A nanobody against a RelE/ParE family toxin from Maricaulis

The starting design is a 117-residue nanobody that lies across a largely helical face of its target, a RelE/ParE family toxin from a type II toxin-antitoxin system of Maricaulis. All structures and changes in binding described here come from computation, and none has been measured. Residues are numbered sequentially along each chain, without an antibody numbering scheme.

Target: MSRPLVQQKAADADLLAAVDYYVLEAGEPVALRFVEAFGAACNHIAEWPETGSSRFGADLGLPGLRHWRIEGFPYAVFYIAHADQIDIWRVLHLGSDIPAWMIDP

Starting nanobody: QVQLQESGGGLVQPGGSLRLSCAASGSTSSFLIMGWYRQAPGKQRELVAAITSGGTPLYADSVKGRFTISRDNAKNTVYLQMNSLKPEDTAVYYCTALSSEYLRQYWGQGTQVTVSS

Backbone model:
């Protein structure tokens, strides 16, 4: 049984900012593909939360922090899986300063 | 618990117009993204339009300039105005919504759109 995903307000803002970015820089069809890929990533996290990379967790002092890449885009969904829910923390560009965004969003 | 109900499909001639509606019930949460997929027989489902909670519309190349998506956040309702319809637009159209509460994609039952002379 998949756990409910609980999205933080920062992750909502991250998603909407990324959509606006692609609309401006690549056009609406690319932004639409981004939205579709984001949904697929969330579906994957809901079903297979333990498959995400834990690369940043130890360095940030955030045990359990994982991320799953949004296929076809340089963005990832950052989350923590708890026993009873999955917290979606951020949606960040992988070329950005991930530690800076996690510490001082 | 979230249920999506489409309406507005039907039979039209090429060059005609239809307006689809989709109302969400069973939740008071806002949806981050609402949109429309379509599926023609023997084809994969295609996301043709989406709109964010902030009102930013997004279109596939195949419908840009002909379709207009809009939403009424107070009613949790999304609309698709389809103009200059072509036989290639013939499909079952499914409403979809991405809930912020559960980050889950919900689907309607579909409404048939047929463009034929």
């Amino acid at each position: 049984m998949s756990r409910p995903l609980v999205q933080q307000k920062a992750a909502d803002a991250d998603l909407l900012a990324a959509v606006d970015y692609y609309v401006l820089e690549a056009g609406e069809p690319v932004a639409l593909r981004f939205v579709e890929a984001f949904g697929a990533a969330c579906n994957h996290i809901a079903e297979w939360p333990e498959t995400g990379s834990s690369r940043f967790g130890a360095d940030l002092g955030l045990p359990g922090l994982r991320h799953w890449r949004i296929e076809g885009f340089p963005y990832a969904v950052f989350y923590i899986a708890h026993a009873d829910q999955i917290d979606i923390w951020r949606v960040l560009h992988l070329g950005s300063d991930i530690p800076a965004w996690m510490i001082d969003p | 618990q979230v249920q999506l109900q489409e309406s507005g499909g039907g039979l039209v001639q090429p060059g005609g117009s239809l307006r689809l509606s989709c109302a969400a019930s069973g939740s008071t949460s806002s949806f981050l993204i609402m949109g429309w997929y379509r599926q023609a027989p023997g084809k994969q489902r295609e996301l043709v339009a989406a709109i964010t909670s902030g009102g930013t519309p997004l279109y596939a190349d195949s419908v840009k300039g002909r379709f207009t998506i809009s939403r009424d956040n107070a009613k949790n309702t999304v609309y698709l105005q389809m103009n200059s319809l072509k036989p290639e637009d013939t499909a079952v159209y499914y409403c979809t919504a991405l809930s912020s509460e559960y980050l889950r994609q919900y689907w309607g039952q579909g409404t048939q759109v047929t463009v034929s002379s």

In CDR1, the binder's L32 rests against target D12, and its I33 against target V35. In CDR2, T52 packs on target L16, T56 hydrogen bonds to target D20, and L58 sits among target V19, A31 and L32. The framework also takes part: Y37 hydrogen bonds to target E36, L47 lies against target L32 and E36, and D61 meets target P29. In CDR3, L98 contacts target F38, L103 reaches target L5, Q7, F38, C42 and I88, and Y102 and R104 touch the target's N-terminal end. Each trial makes a mutation in the binder and is compared with the best design so far.

The first trial, T56Y in CDR2, comes out behind in the prediction. The threonine hydrogen bonds to target D20, whereas the tyrosine variant cannot be placed on the target with confidence. A large ring may not fit where the short side chain does, but there is no dependable structure to confirm this. T56 stays.

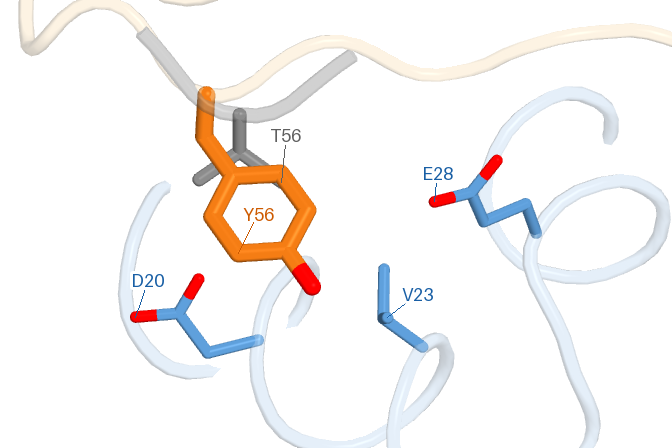
T56Y beside target D20, V23 and E28, with the old side chain in gray, the new one in orange and the target's residues in blue. Each close-up shows one of several predicted models, with close polar atoms joined by dashes; the text follows the consensus of the predictions, so the two can differ.

With A50T, also in CDR2, predicted binding is much weaker. The alanine only grazes target L32, and the threonine variant has no reliable placement. Light contact need not mean spare room, and even this modest enlargement may crowd the site. The alanine is kept.

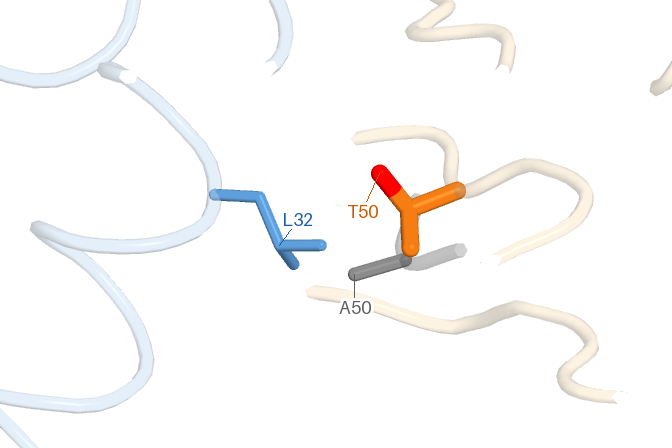
A50T and target L32.

S53F scores below the best design so far. This CDR2 serine just brushes target L16. Although a phenylalanine could in principle pack against a leucine, the variant's modelled position is too uncertain to show what the ring does, and the mutation is dropped.

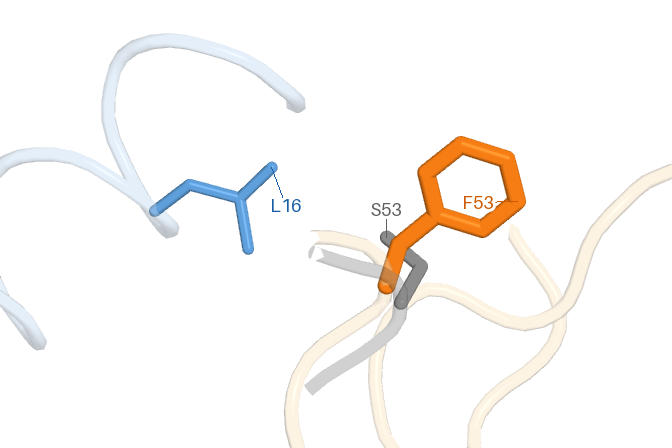
S53F next to target L16.

G54R, one position further along, comes out ahead in the prediction. The glycine makes no consistent contact, while the arginine lays its side chain against target L16 and forms a salt bridge with target D20. Arginine suits a helix surface where a leucine and an acid lie a turn apart, since it has a hydrocarbon stem and a charged tip. The binder's Y102 loses contact with target P4, but the net change is favorable and R54 is carried forward.

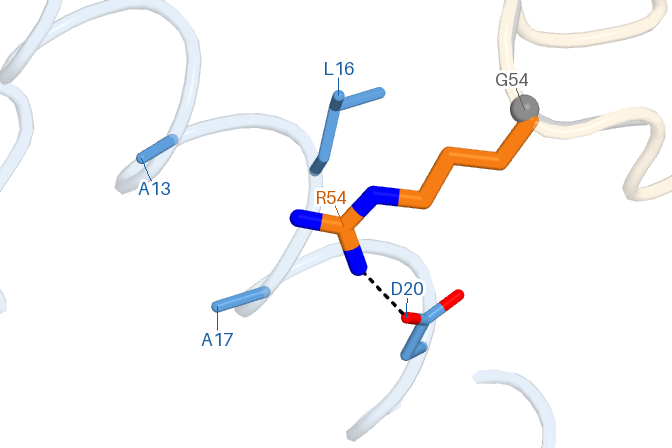
G54R with target A13, L16, A17 and D20.

Changing that residue again, with R54K, leaves predicted binding about the same. Lysine keeps the packing on target L16 without the salt bridge to D20. This suggests that the gain over glycine owes more to covering L16 than to that particular ion pair, although both side chains also bring a positive charge. R54 remains.

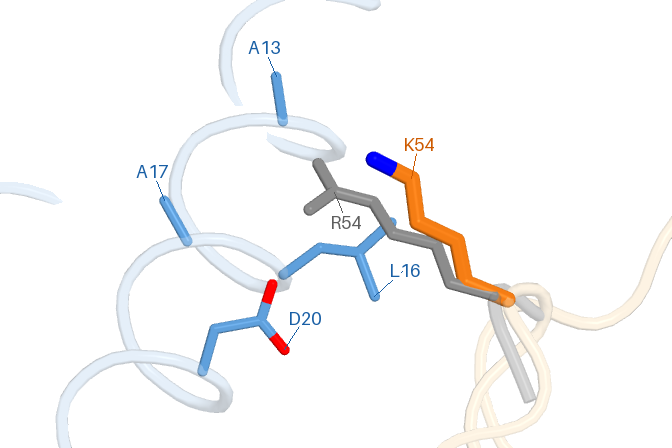
R54K with target A13, L16, A17 and D20.

A50L scores far below the best design so far. The alanine's slight contact with target L32 gives way to a complex that cannot be modelled with confidence. Since both polar threonine and nonpolar leucine fare poorly here, size is a likelier cause than polarity. A50 stays.

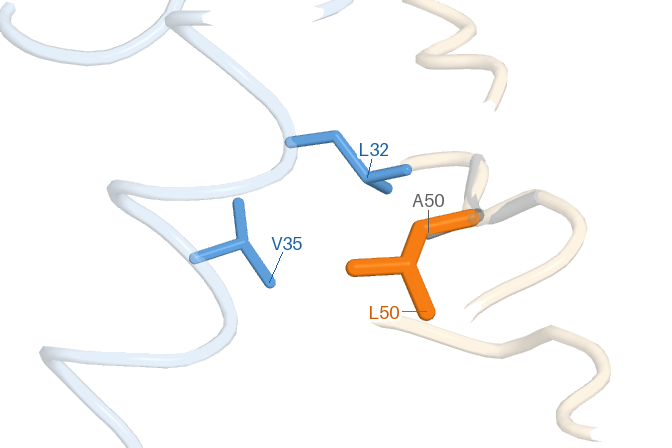
A50L laid onto the earlier design's pose, with target L32 and V35.

Y59F, in CDR2, makes no appreciable difference to the prediction. Both rings only skim target E28, P29 and L32, so the tyrosine's hydroxyl appears to add little. Elsewhere, the binder's Y37 gains packing on target E36, while its K64 loses a salt bridge to target E28. The mutation is not adopted.

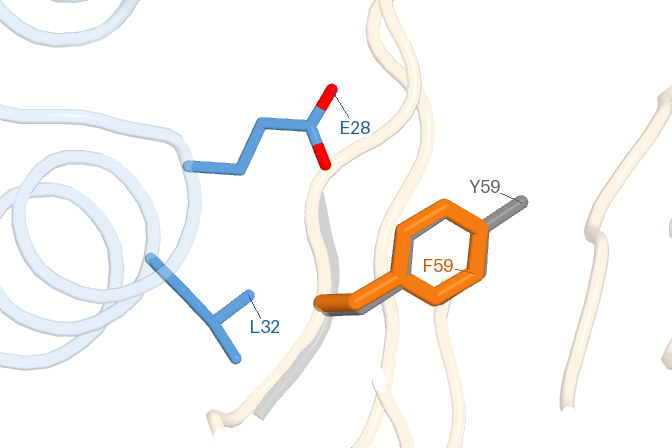
Y59F near target E28 and L32.

Predicted binding is far weaker with L58V. This CDR2 leucine fits among target V19, A31 and L32, and the valine variant finds no trustworthy position on the target. Valine is shorter and branches next to the backbone, so it probably cannot fill this hydrophobic patch in the same way. L58 is retained.

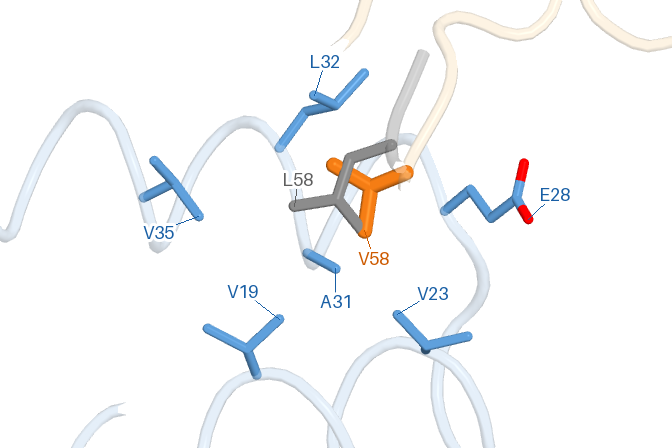
L58V among target V19, V23, E28, A31, L32 and V35.

Y59H scores above the best design so far. Where the tyrosine only skims the surface, the histidine hydrogen bonds to target E28 through both side-chain and backbone interactions. The binder's K64 again loses its salt bridge to E28. Phenylalanine loses that bridge too and scores level, so the new hydrogen bonding is the likely source of the gain: a smaller ring with a nitrogen donor is a good partner for a glutamate. H59 joins R54 in the design.

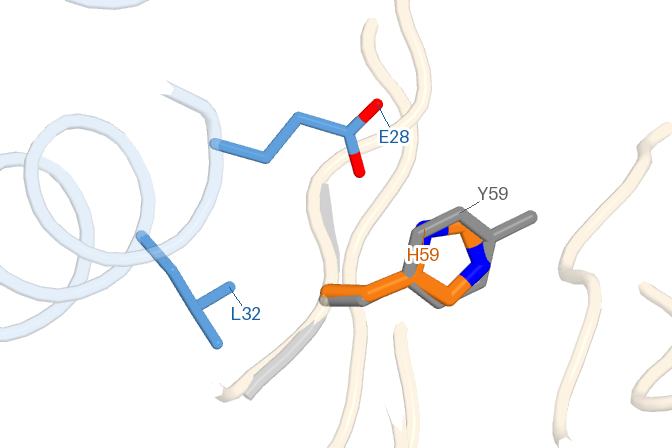
Y59H near target E28 and L32.

In CDR3, S100D comes out level in the prediction. The serine has only faint contact with target Q7 and D12, and the aspartate puts a negative charge close to D12. Repulsion would be expected, and the contacts do not explain why there is no clear cost. S100 stays.

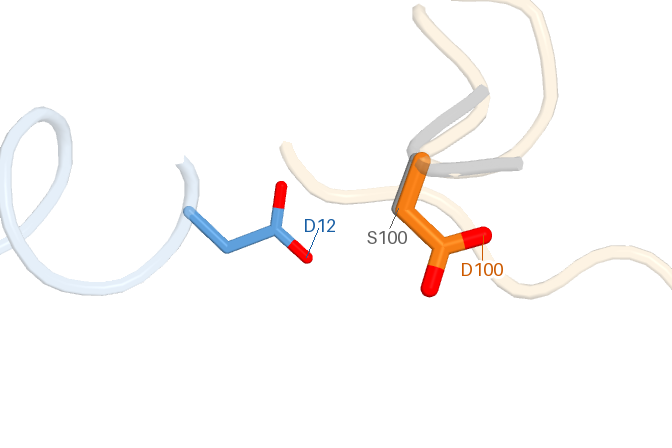
S100D beside target D12.

T52I gives weaker predicted binding. Threonine and isoleucine both pack on target L16, so the more hydrophobic side chain gains no new partner, and the binder's L32 loses its contact with target D12. The extra bulk in CDR2 may shift the neighboring CDR1. The threonine is kept.

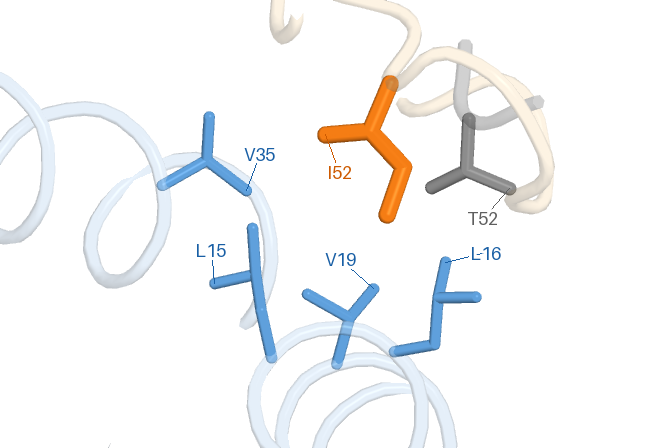
T52I with target L15, L16, V19 and V35.

L58I falls far behind in the prediction. The isoleucine still packs on target A31 and L32, but it gives up V19 and meets the charged E28 instead. Leucine and isoleucine are the same size, which points to shape as the cause. Isoleucine, like valine, branches next to the backbone, and reaching V19 seems to need leucine's more distant branch. L58 stays.

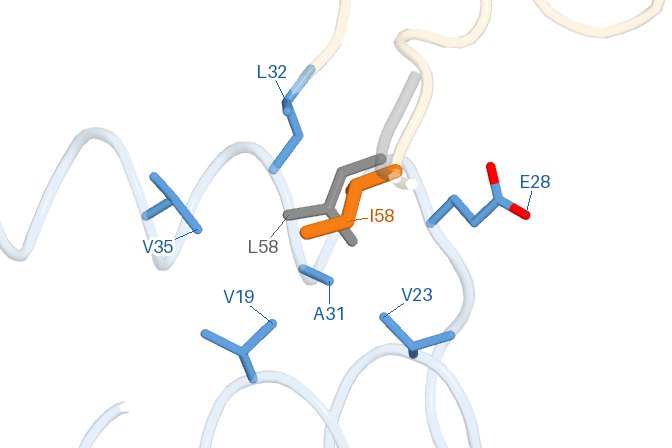
L58I among target V19, V23, E28, A31, L32 and V35.

A50L, now made in the design carrying H59, scores below the best design so far. This time the leucine is seen packing on target L32 and V35, well beyond the alanine's light touch, but the binder's L98 loses its packing on target F38. A plausible reading is that the larger residue props the surfaces apart, adding contact locally at a cost to CDR3. A50 is retained.

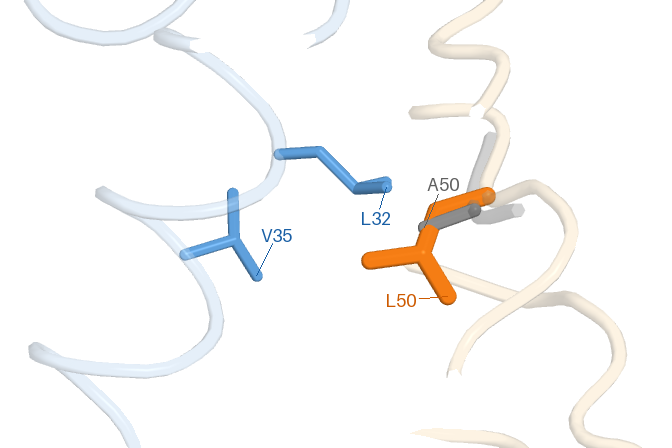
A50L against target L32 and V35.

With L98F in CDR3, predicted binding is stronger. The leucine packs on target F38, and the phenylalanine keeps that partner while extending to C42. A broad aromatic ring is well suited to this nonpolar stretch of helix. Elsewhere in the binder, L58 gains packing on target V35 and S100 hydrogen bonds to target D12, while L103 gives up F38. The benefit may therefore include a better seating of the whole interface. F98 is carried forward with R54 and H59.

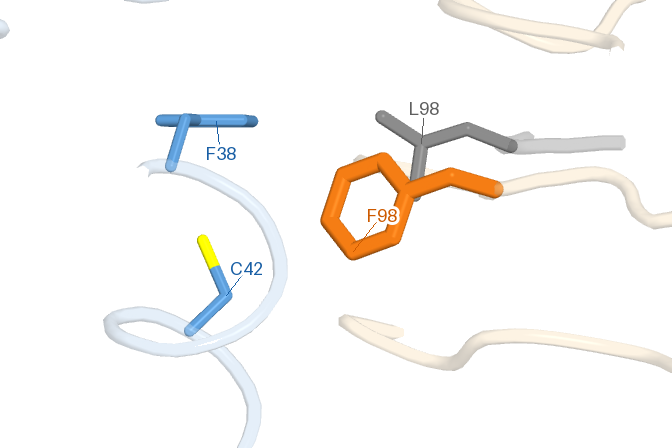
L98F with target F38 and C42.

T56F comes out far behind in the prediction. In the best design so far, the threonine only brushes target V19, D20 and V23. The phenylalanine presses on D20, putting a nonpolar ring against a carboxylate that favors water or a hydrogen bond donor. Since tyrosine also scores below threonine, ring bulk seems poorly tolerated here, with or without a hydroxyl. T56 remains.

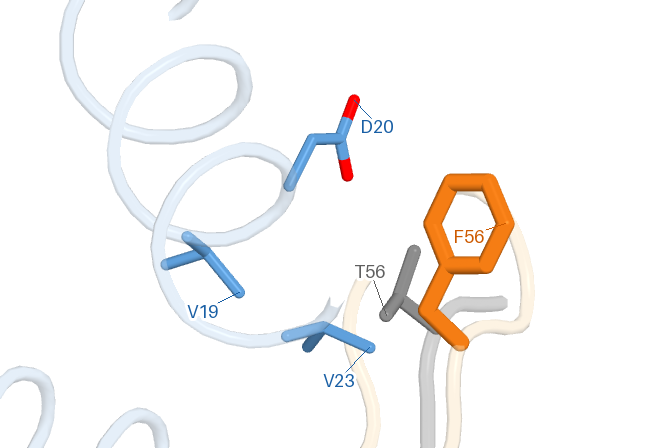
T56F with target V19, D20 and V23.

L32Y, in the binder's CDR1, makes predicted binding much weaker. By this point the leucine packs on target D12, L15, L16 and F38, and the tyrosine keeps all but L16. The disturbance spreads to CDR3, where F98 leaves target F38 and C42 for G39, and S100 loses its hydrogen bond to target D12. The larger ring probably displaces its neighbors in a closely packed cluster. The leucine stays.

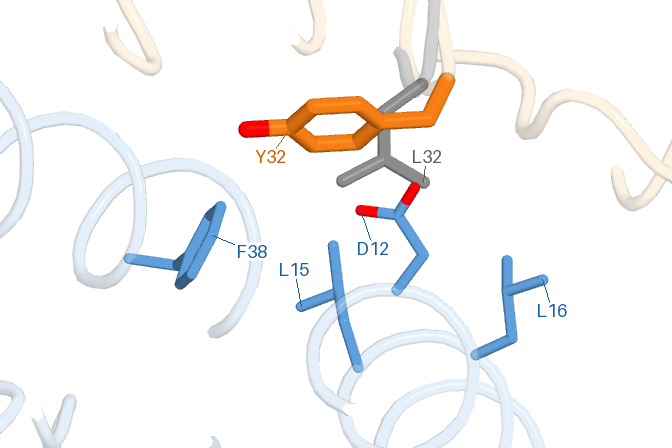
The binder's L32Y with target D12, L15, L16 and F38.

P57H, in CDR2, scores below the best design so far. The proline has only marginal contact with target E28, and the histidine hydrogen bonds to it. However, the binder's F98 loses its packing on target F38 and C42, even as L103 regains F38. Removing the proline may loosen the loop and alter how the nanobody sits, at a cost the new bond does not repay. P57 is kept.

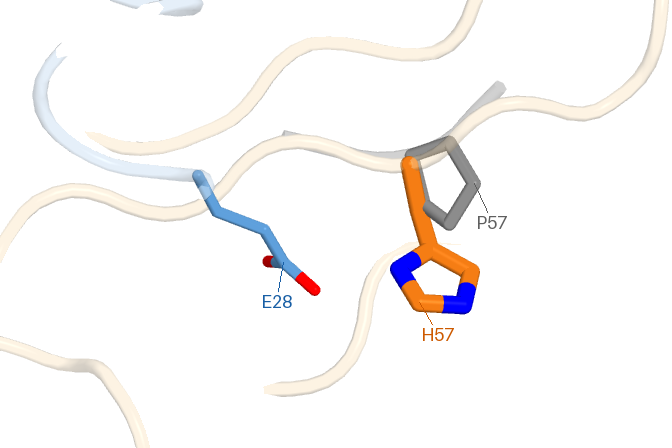
P57H beside target E28.

The best design overall is G54R+Y59H+L98F. Its predicted binding is far stronger than that of the starting design, and its interface is modelled with confidence. In this model, R54 still packs on target L16, though its salt bridge to D20 is no longer evident.

Final nanobody: QVQLQESGGGLVQPGGSLRLSCAASGSTSSFLIMGWYRQAPGKQRELVAAITSRGTPLHADSVKGRFTISRDNAKNTVYLQMNSLKPEDTAVYYCTAFSSEYLRQYWGQGTQVTVSS

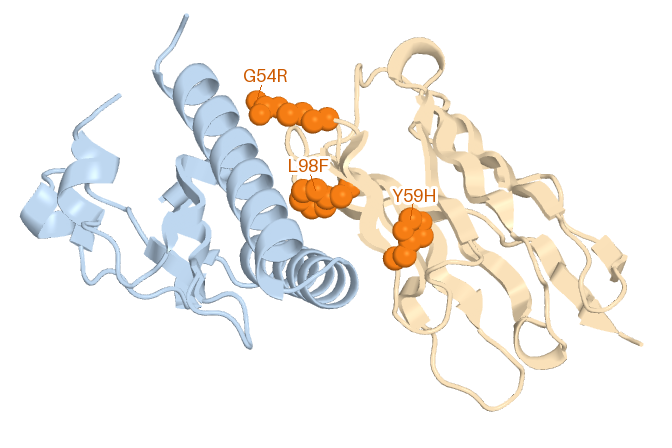
The whole final complex, with the target in pale blue, the binder in pale orange and the side chains that differ from the start as orange spheres.

The predictions favor a binder that closely fits the target's hydrophobic helical face. They call for leucine at binder position 58 to reach target V19, A31, L32 and V35, leucine at 32 against target D12, L15, L16 and F38, and phenylalanine at 98 over target F38 and C42. Around these, a long side chain at 54, either arginine or lysine, covers target L16, and histidine at 59 hydrogen bonds to target E28. The binder's I33, Y37, L47 and L103 also make up much of the modelled interface, but no trial tests alternatives to them.

The predictions favor keeping alanine at binder position 50, threonine at 52 and 56, serine at 53 and proline at 57. They argue against added bulk at 50 and 52, against the aromatic rings tried at 32, 53 and 56, and against branching next to the backbone at 58. They also argue against accepting a new local contact when it pulls binder residue 98 away from target F38.